Client: The target is the large subunit of the splicing factor U2 snRNP auxiliary factor, possibly just one domain: MATIFISSLPFRADEAFIRNLFSPFGRVVSVDLHADWVNPTHEPYAYVDLETSDPKLAVDALDGQKFGQNHIRVHKRVILPTSPVKAV

The starting nanobody, numbered sequentially along its chain, is: EVQLVESGGRLVRTGGSLRLSCAASGFTSSNVLMGWFRQAPGKEREVVAAILTKTGKSWHADFVKGRFTISRDNAKNTVYLQMNSLKPEDTAVYYCAALEFTGSFEVDIYWGQGTQVTVSS

Co-folded model of the target and the binder:
Amino acid sequence: MATIFISSLPFRADEAFIRNLFSPFGRVVSVDLHADWVNPTHEPYAYVDLETSDPKLAVDALDGQKFGQNHIRVHKRVILPTSPVKAV
Amino acid sequence: EVQLVESGGRLVRTGGSLRLSCAASGFTSSNVLMGWFRQAPGKEREVVAAILTKTGKSWHADFVKGRFTISRDNAKNTVYLQMNSLKPEDTAVYYCAALEFTGSFEVDIYWGQGTQVTVSS
Repeated sequence: MATIFISSLPFRADEAFIRNLFSPFGRVVSVDLHADWVNPTHEPYAYVDLETSDPKLAVDALDGQKFGQNHIRVHKRVILPTSPVKAV
Repeated sequence: EVQLVESGGRLVRTGGSLRLSCAASGFTSSNVLMGWFRQAPGKEREVVAAILTKTGKSWHADFVKGRFTISRDNAKNTVYLQMNSLKPEDTAVYYCAALEFTGSFEVDIYWGQGTQVTVSS
């Protein structure tokens, strides 16, 4: 399981778009999409949990791909060593 | 219509070599990410290697590093997977896949039918 951050998404990006991008590289477990339809200058971003044998390959192959006027940015989320398993 | 046709899968002995081919046709864009994926019985599909057809830049999964090499032949619209030092755990159906970037907000994904690779002890 790897958490991948994707940003500079086109304004119309939705969960299906993100699942299609990552589906060749493994099983998409979850997509946490952050979009702001009331602010047209906001570029959506998402966190993607991907079951994959090689998350770096998915990141490197997708990073910088163009959609409309956007070049998406993809990188593996930095995992802090103190993340609680359950705090609440 | 995009078509991907794999070939080359067969039975080989441990330590052997094999080359898989994926012949592609029907793309409307030069910006295509092609790759090899595999699925063993009872396991999830996993990425093996990928190549950008436009630039030739390629990537390989860590578990095949130094053993498998992806390449392309621009004249034939064909992507290859050279598989060396084969192990029984490499036994799987190998799929060619393509992610076509057309410049629109749509992403088109294409899969081949798969080719069986079996590595015996």

Consultant: Every structure and outcome here is a computational prediction, not a measurement.

Client: I need a binder at least as good as the starting design. Does V107P, in CDR3, clear that bar?

Consultant: Yes, it is predicted to match it. The start has no reliably modelled pose, whereas here P107 rests against target F17, N20, L21 and F67. Proline's ring plausibly suits that largely hydrophobic patch, but it brings no clear gain, so V107 stays.

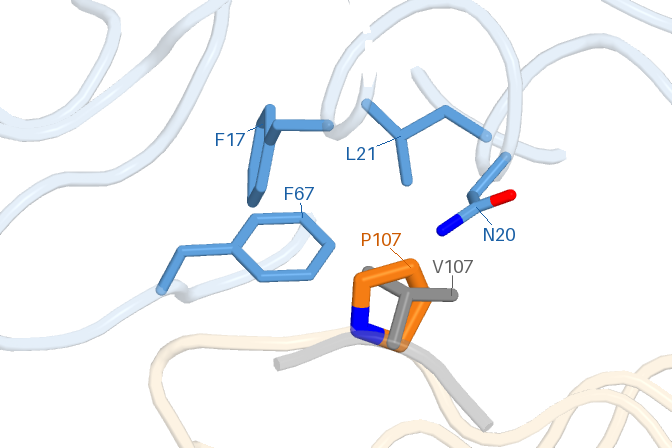
V107P beside target F17, N20, L21 and F67, with the old side chain gray, the new one orange and the target's residues blue. Each close-up shows one of several predicted models, with close polar atoms joined by dashes; the text counts only contacts that most of the models share.

Client: Does V107A improve binding, or is it a liability?

Consultant: Neither; it's predicted to be neutral. Alanine trims this CDR3 side chain to a methyl group, but with either residue the binder's placement is uncertain, leaving no contacts to compare. The start remains the best design so far.

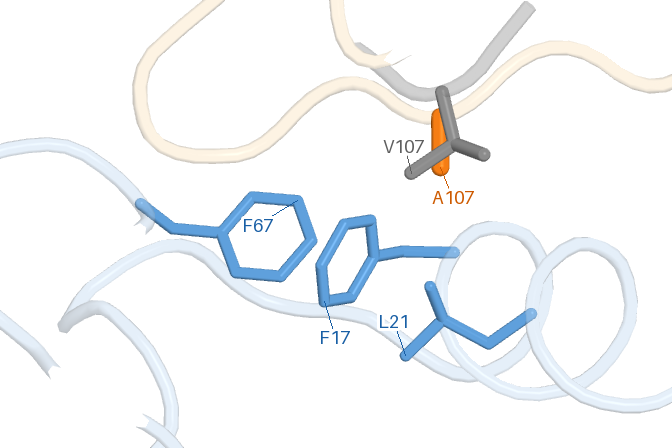
V107A with target F17, L21 and F67.

Client: With L33V, in CDR1, is binding tightened or loosened?

Consultant: Tightened, by the look of the prediction. The binder now takes a definite pose, with V33 against target P24 and F25. Valine is hydrophobic like leucine but shorter, so it may fit those two rings with less crowding. L33V is carried forward.

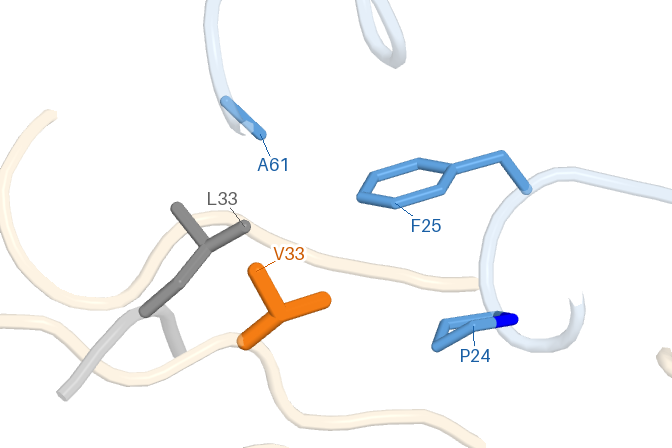
L33V with target P24, F25 and A61.

Client: What is the net effect of adding L52Y/F101T/G103S to the best design so far?

Consultant: A large net loss in predicted binding. Beforehand, L52 in CDR2 lies against target L57 and A61. In CDR3, F101 meets target L62, Q65 and F67, and G103 makes a backbone-to-backbone hydrogen bond with target G68. Afterwards, no dependable pose remains. Tyrosine may crowd its site, threonine offers less nonpolar surface, and serine may restrict the loop, but their effects can't be separated. None is kept.

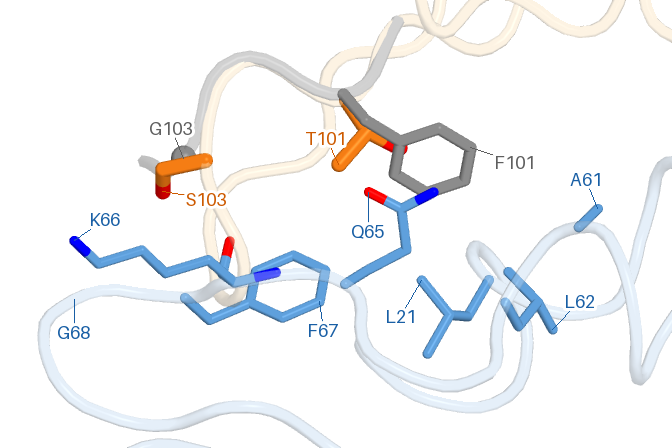
F101T and G103S laid onto the earlier design's pose, with target L62, Q65, F67 and G68.

Client: Is S104M, in CDR3, at least as good as the best design so far?

Consultant: No, its predicted binding falls short. S104 only grazes target K66, F67 and G68, and with methionine the binder can't be placed with confidence. A long, nonpolar side chain may be hard to accommodate there. Serine stays.

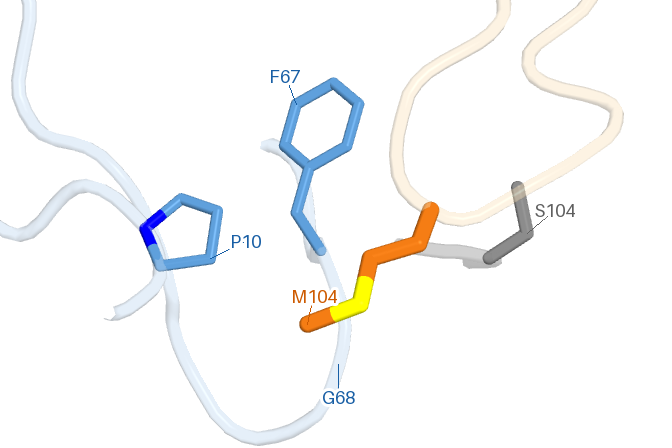
S104M with target P10, F67 and G68.

Client: Does S58T/F101Y/F105L improve binding, or is it a liability?

Consultant: It's a predicted liability. S58 in CDR2 brushes target D54 and L57, while in CDR3, F101 contacts target L62, Q65 and F67, and F105 lies on target F67 and G68. The substitutions add a methyl, add a hydroxyl and remove an aromatic ring, respectively, and the pose becomes uncertain. Any of them could disturb the fit, and all are dropped.

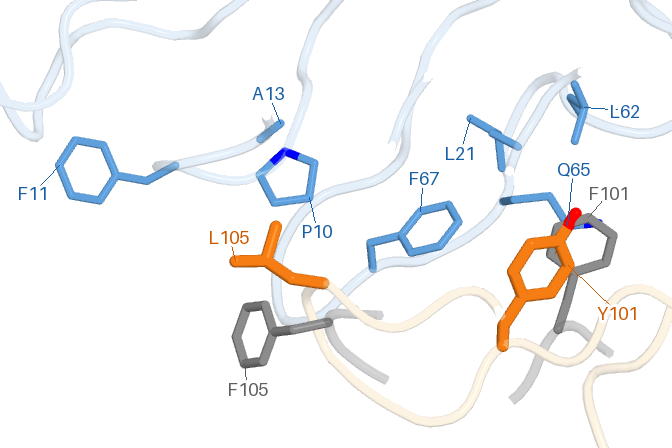
F101Y and F105L with target P10, L21, L62, Q65 and F67.

Client: With S104D, is binding tightened or loosened?

Consultant: Seemingly neither, as modelled. Serine's light touch on target K66, F67 and G68 gives way to aspartate packing against G68, and the pose shifts. Framework F37 gains contact with target P24 and F25, and framework V47 trades target G26 for L57. Meanwhile, binder V33 loses target F25, and binder L52 loses target L57. A short polar residue seems tolerable here, with gains and losses perhaps cancelling. S104 is retained.

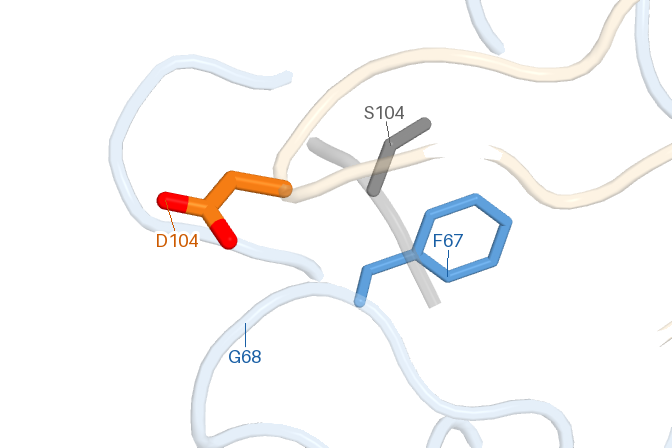
S104D with target F67 and G68.

Client: What is the net effect of L99R/F101S/E106R, all in CDR3?

Consultant: A large net loss in computed binding. L99 normally sits against target L21 and P24, F101 covers target L62, Q65 and F67, and E106 just reaches target F67. The new design has no convincing pose. Putting a charge on a nonpolar patch and removing an aromatic ring are both plausible causes, and the charge reversal at 106 could contribute too. The set is discarded.

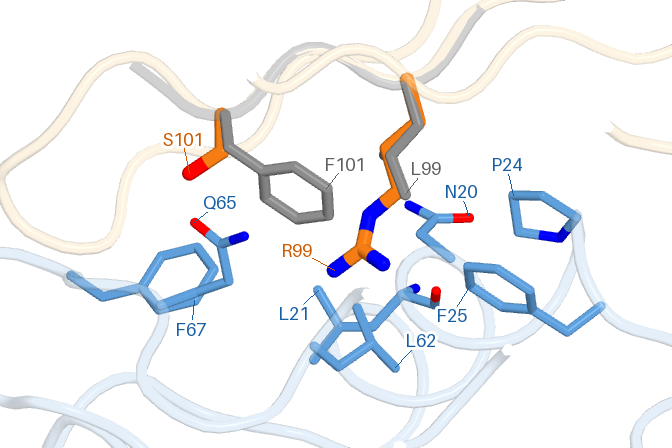
L99R and F101S laid onto the earlier design's pose, with target L21, P24, L62, Q65 and F67.

Client: I need to match the best design so far. Does S104I clear that bar?

Consultant: No, it is predicted to fall short. Where serine skims target K66, F67 and G68, isoleucine leaves the pose unresolved. Taken with methionine and aspartate, this suggests that the position takes small polar side chains more readily than larger hydrophobic ones. Serine stays again.

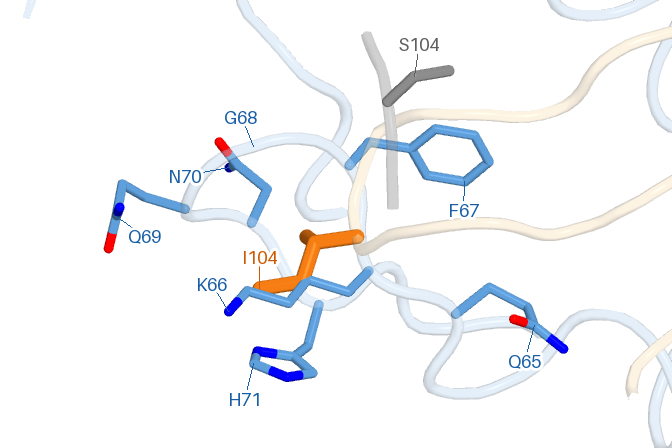
S104I laid onto the earlier design's pose, with target K66, F67, G68 and Q69.

Client: Does F101N on its own improve binding, or is it a liability?

Consultant: Neither; the prediction is neutral. Phenylalanine packs against target L62, Q65 and F67; asparagine keeps the F67 contact and hydrogen-bonds to the backbone of target K66. The binder also shifts: its F37 picks up target P24 and F25, and its V47 moves from target G26 to F25. Binder N31 loses a hydrogen bond to target Q65, and binder V33 loses target F25. The new bond and altered pose may compensate for the missing ring. With no gain, F101 stays.

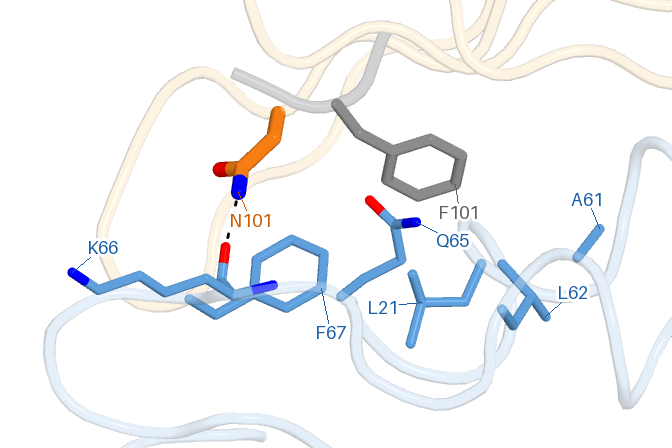
F101N with target L62, Q65, K66 and F67.

Client: With S104P, is binding tightened or loosened?

Consultant: Greatly loosened, by the look of the prediction. Serine's contacts with target K66, F67 and G68 are slight, yet proline leaves no trustworthy pose. Its ring removes the backbone NH and constrains the chain, which might disrupt the hydrogen bond from neighbouring G103 to target G68. It isn't kept.

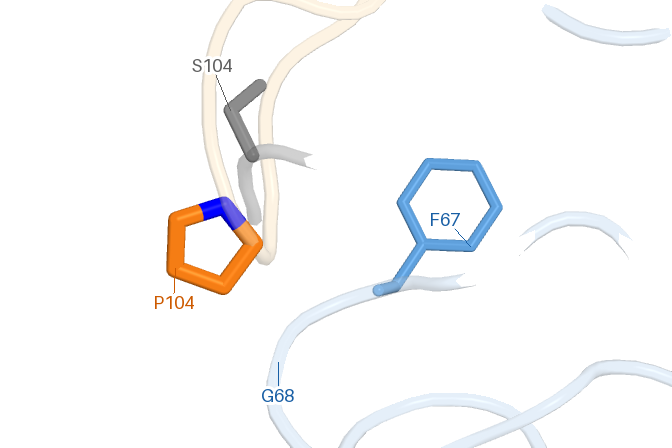
S104P with target F67 and G68.

Client: What is the net effect of K57P/L99I/E106F?

Consultant: A large net gain in predicted binding. K57 in CDR2 packs against target L57 and forms a salt bridge with target D60, but sits near the like charge of target K56. Proline gives up both attraction and repulsion, and only brushes L57. In CDR3, I99 keeps leucine's contacts with target L21 and P24. E106 grazes target F67, while F106 lightly touches both F17 and F67, an aromatic setting that may suit it better than a charge.

Elsewhere, binder S104 gains a backbone-to-backbone hydrogen bond with target G68, and binder F105 loses target F67. This design alone can't apportion the credit. All three substitutions are carried forward with L33V.

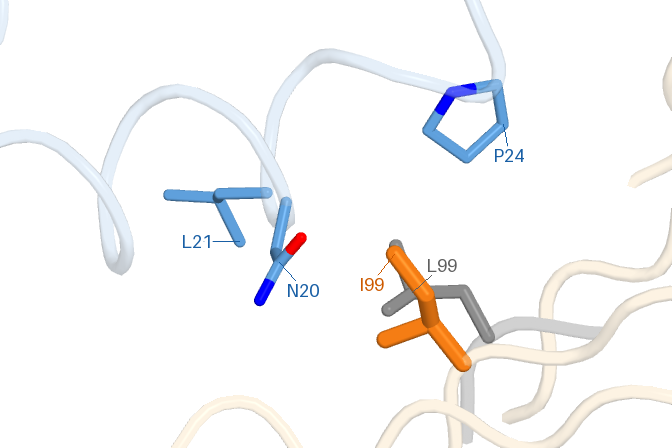
L99I with target N20, L21 and P24.

Client: Does F106E, restoring the glutamate, at least match the best design so far?

Consultant: No, it is predicted to fall far short. The light contacts with target F17 and F67 give way to an uncertain pose. This isolates F106 as important alongside P57 and I99, though such faint contacts don't explain the size of the effect. Earlier designs hold a pose with E106, so its cost may depend on the surrounding sequence. F106 stays.

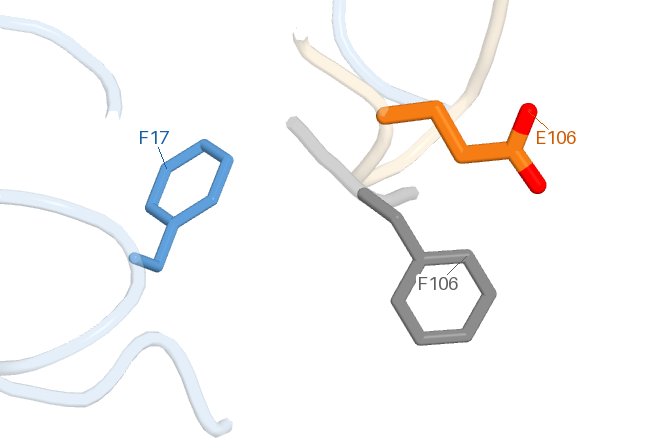
F106E with target F17.

Client: In this background, does F101N improve binding, or is it a liability?

Consultant: It's a severe liability in the prediction. F101 now lies against target L21 as well as L62, Q65 and F67, and with asparagine the binder has no settled placement. Perhaps the shift that accompanied asparagine earlier is no longer available. A substitution that is neutral in one design can be costly in another. F101 is retained.

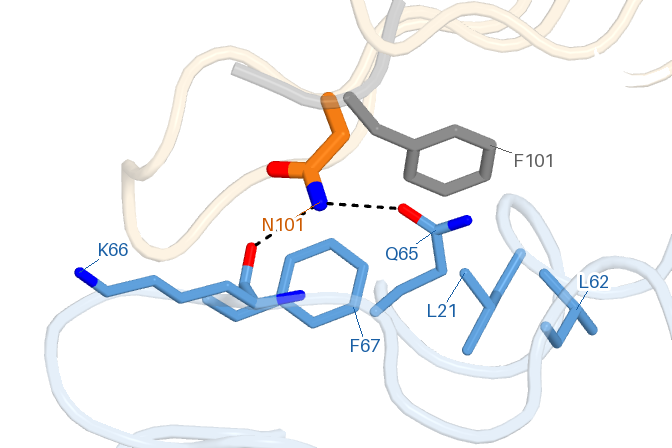
F101N with target L21, L62, Q65, K66 and F67.

Client: With A50R, in CDR2, is binding tightened or loosened?

Consultant: Much loosened, as modelled. Alanine's methyl group sits against target P24, and arginine leaves no reliable pose. A long, charged side chain probably fits poorly at such a close nonpolar contact. A50 stays.

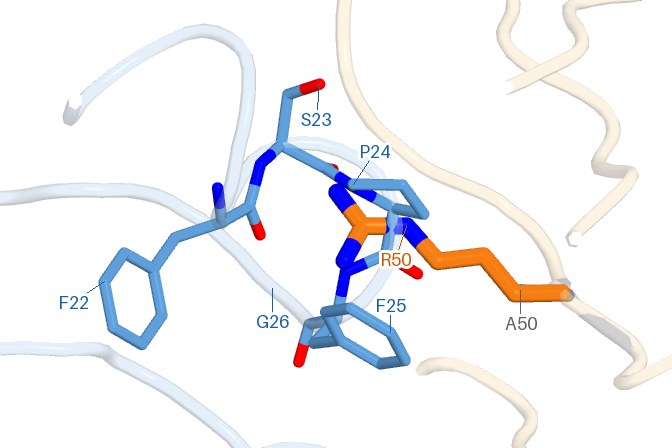
A50R laid onto the earlier design's pose, with target S23, P24, F25 and G26.

Client: What is the net effect of F105P, in CDR3?

Consultant: A net gain in predicted binding. Both residues pack against target G68, so the contacts don't explain it. Proline may steady the loop beside G103 and S104, whose backbones bond to that same target glycine.

F105P is kept, making L33V/K57P/L99I/F105P/E106F the best design overall, with a confidently modelled interface and far better predicted binding than the start.

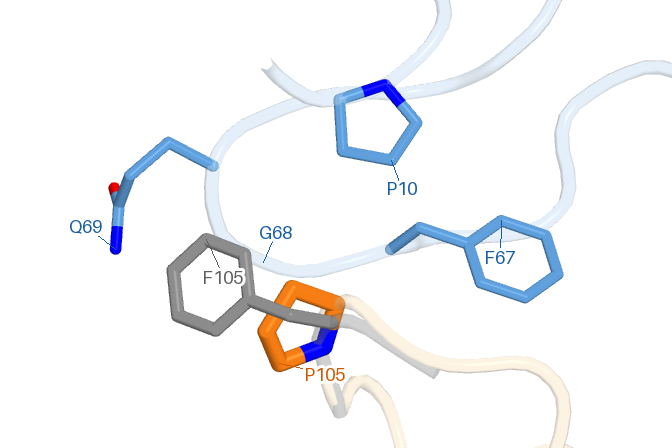
F105P with target P10, F67, G68 and Q69.

Client: What is that design's sequence?

Consultant: It reads: EVQLVESGGRLVRTGGSLRLSCAASGFTSSNVVMGWFRQAPGKEREVVAAILTKTGPSWHADFVKGRFTISRDNAKNTVYLQMNSLKPEDTAVYYCAAIEFTGSPFVDIYWGQGTQVTVSS

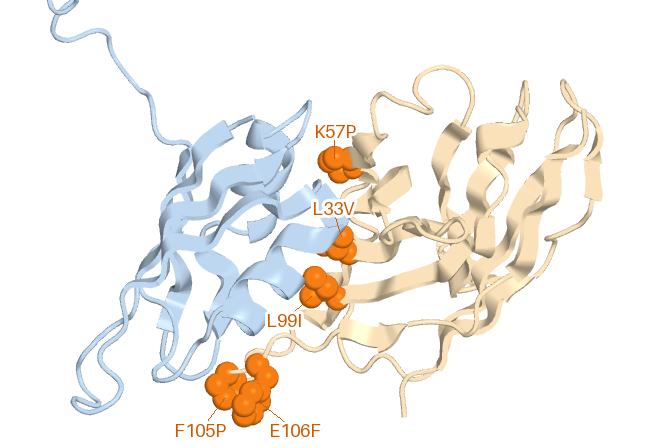
The whole final complex, with the target pale blue, the binder pale orange and the side chains that differ from the start as orange spheres.

Client: So what does this target want from a binder?

Consultant: The predictions favor a mostly hydrophobic surface, supported by hydrogen bonds. Around target P24, they favor compact nonpolar side chains: binder V33, V47 and A50, with I99 also reaching target L21. Binder L52 covers target L57 and A61, while binder W59 spans target F25, G26, D54 and L57 and hydrogen-bonds to T52 and S53. Binder N31 adds a hydrogen bond to target Q65.

In CDR3, they favor phenylalanine at 101, against target L21, L62, Q65 and F67, and at 106, near target F17 and F67. Binder V107 covers target F17, N20 and L21. G103 and S104 pair their backbones with target G68, and proline is preferred next to them at 105. P57 and I99 are supported only as part of a combination.

The predictions argue against arginine at 50, larger hydrophobic residues or proline at 104 and, in the final background, asparagine at 101 or glutamate at 106, as judged just before P105 is added.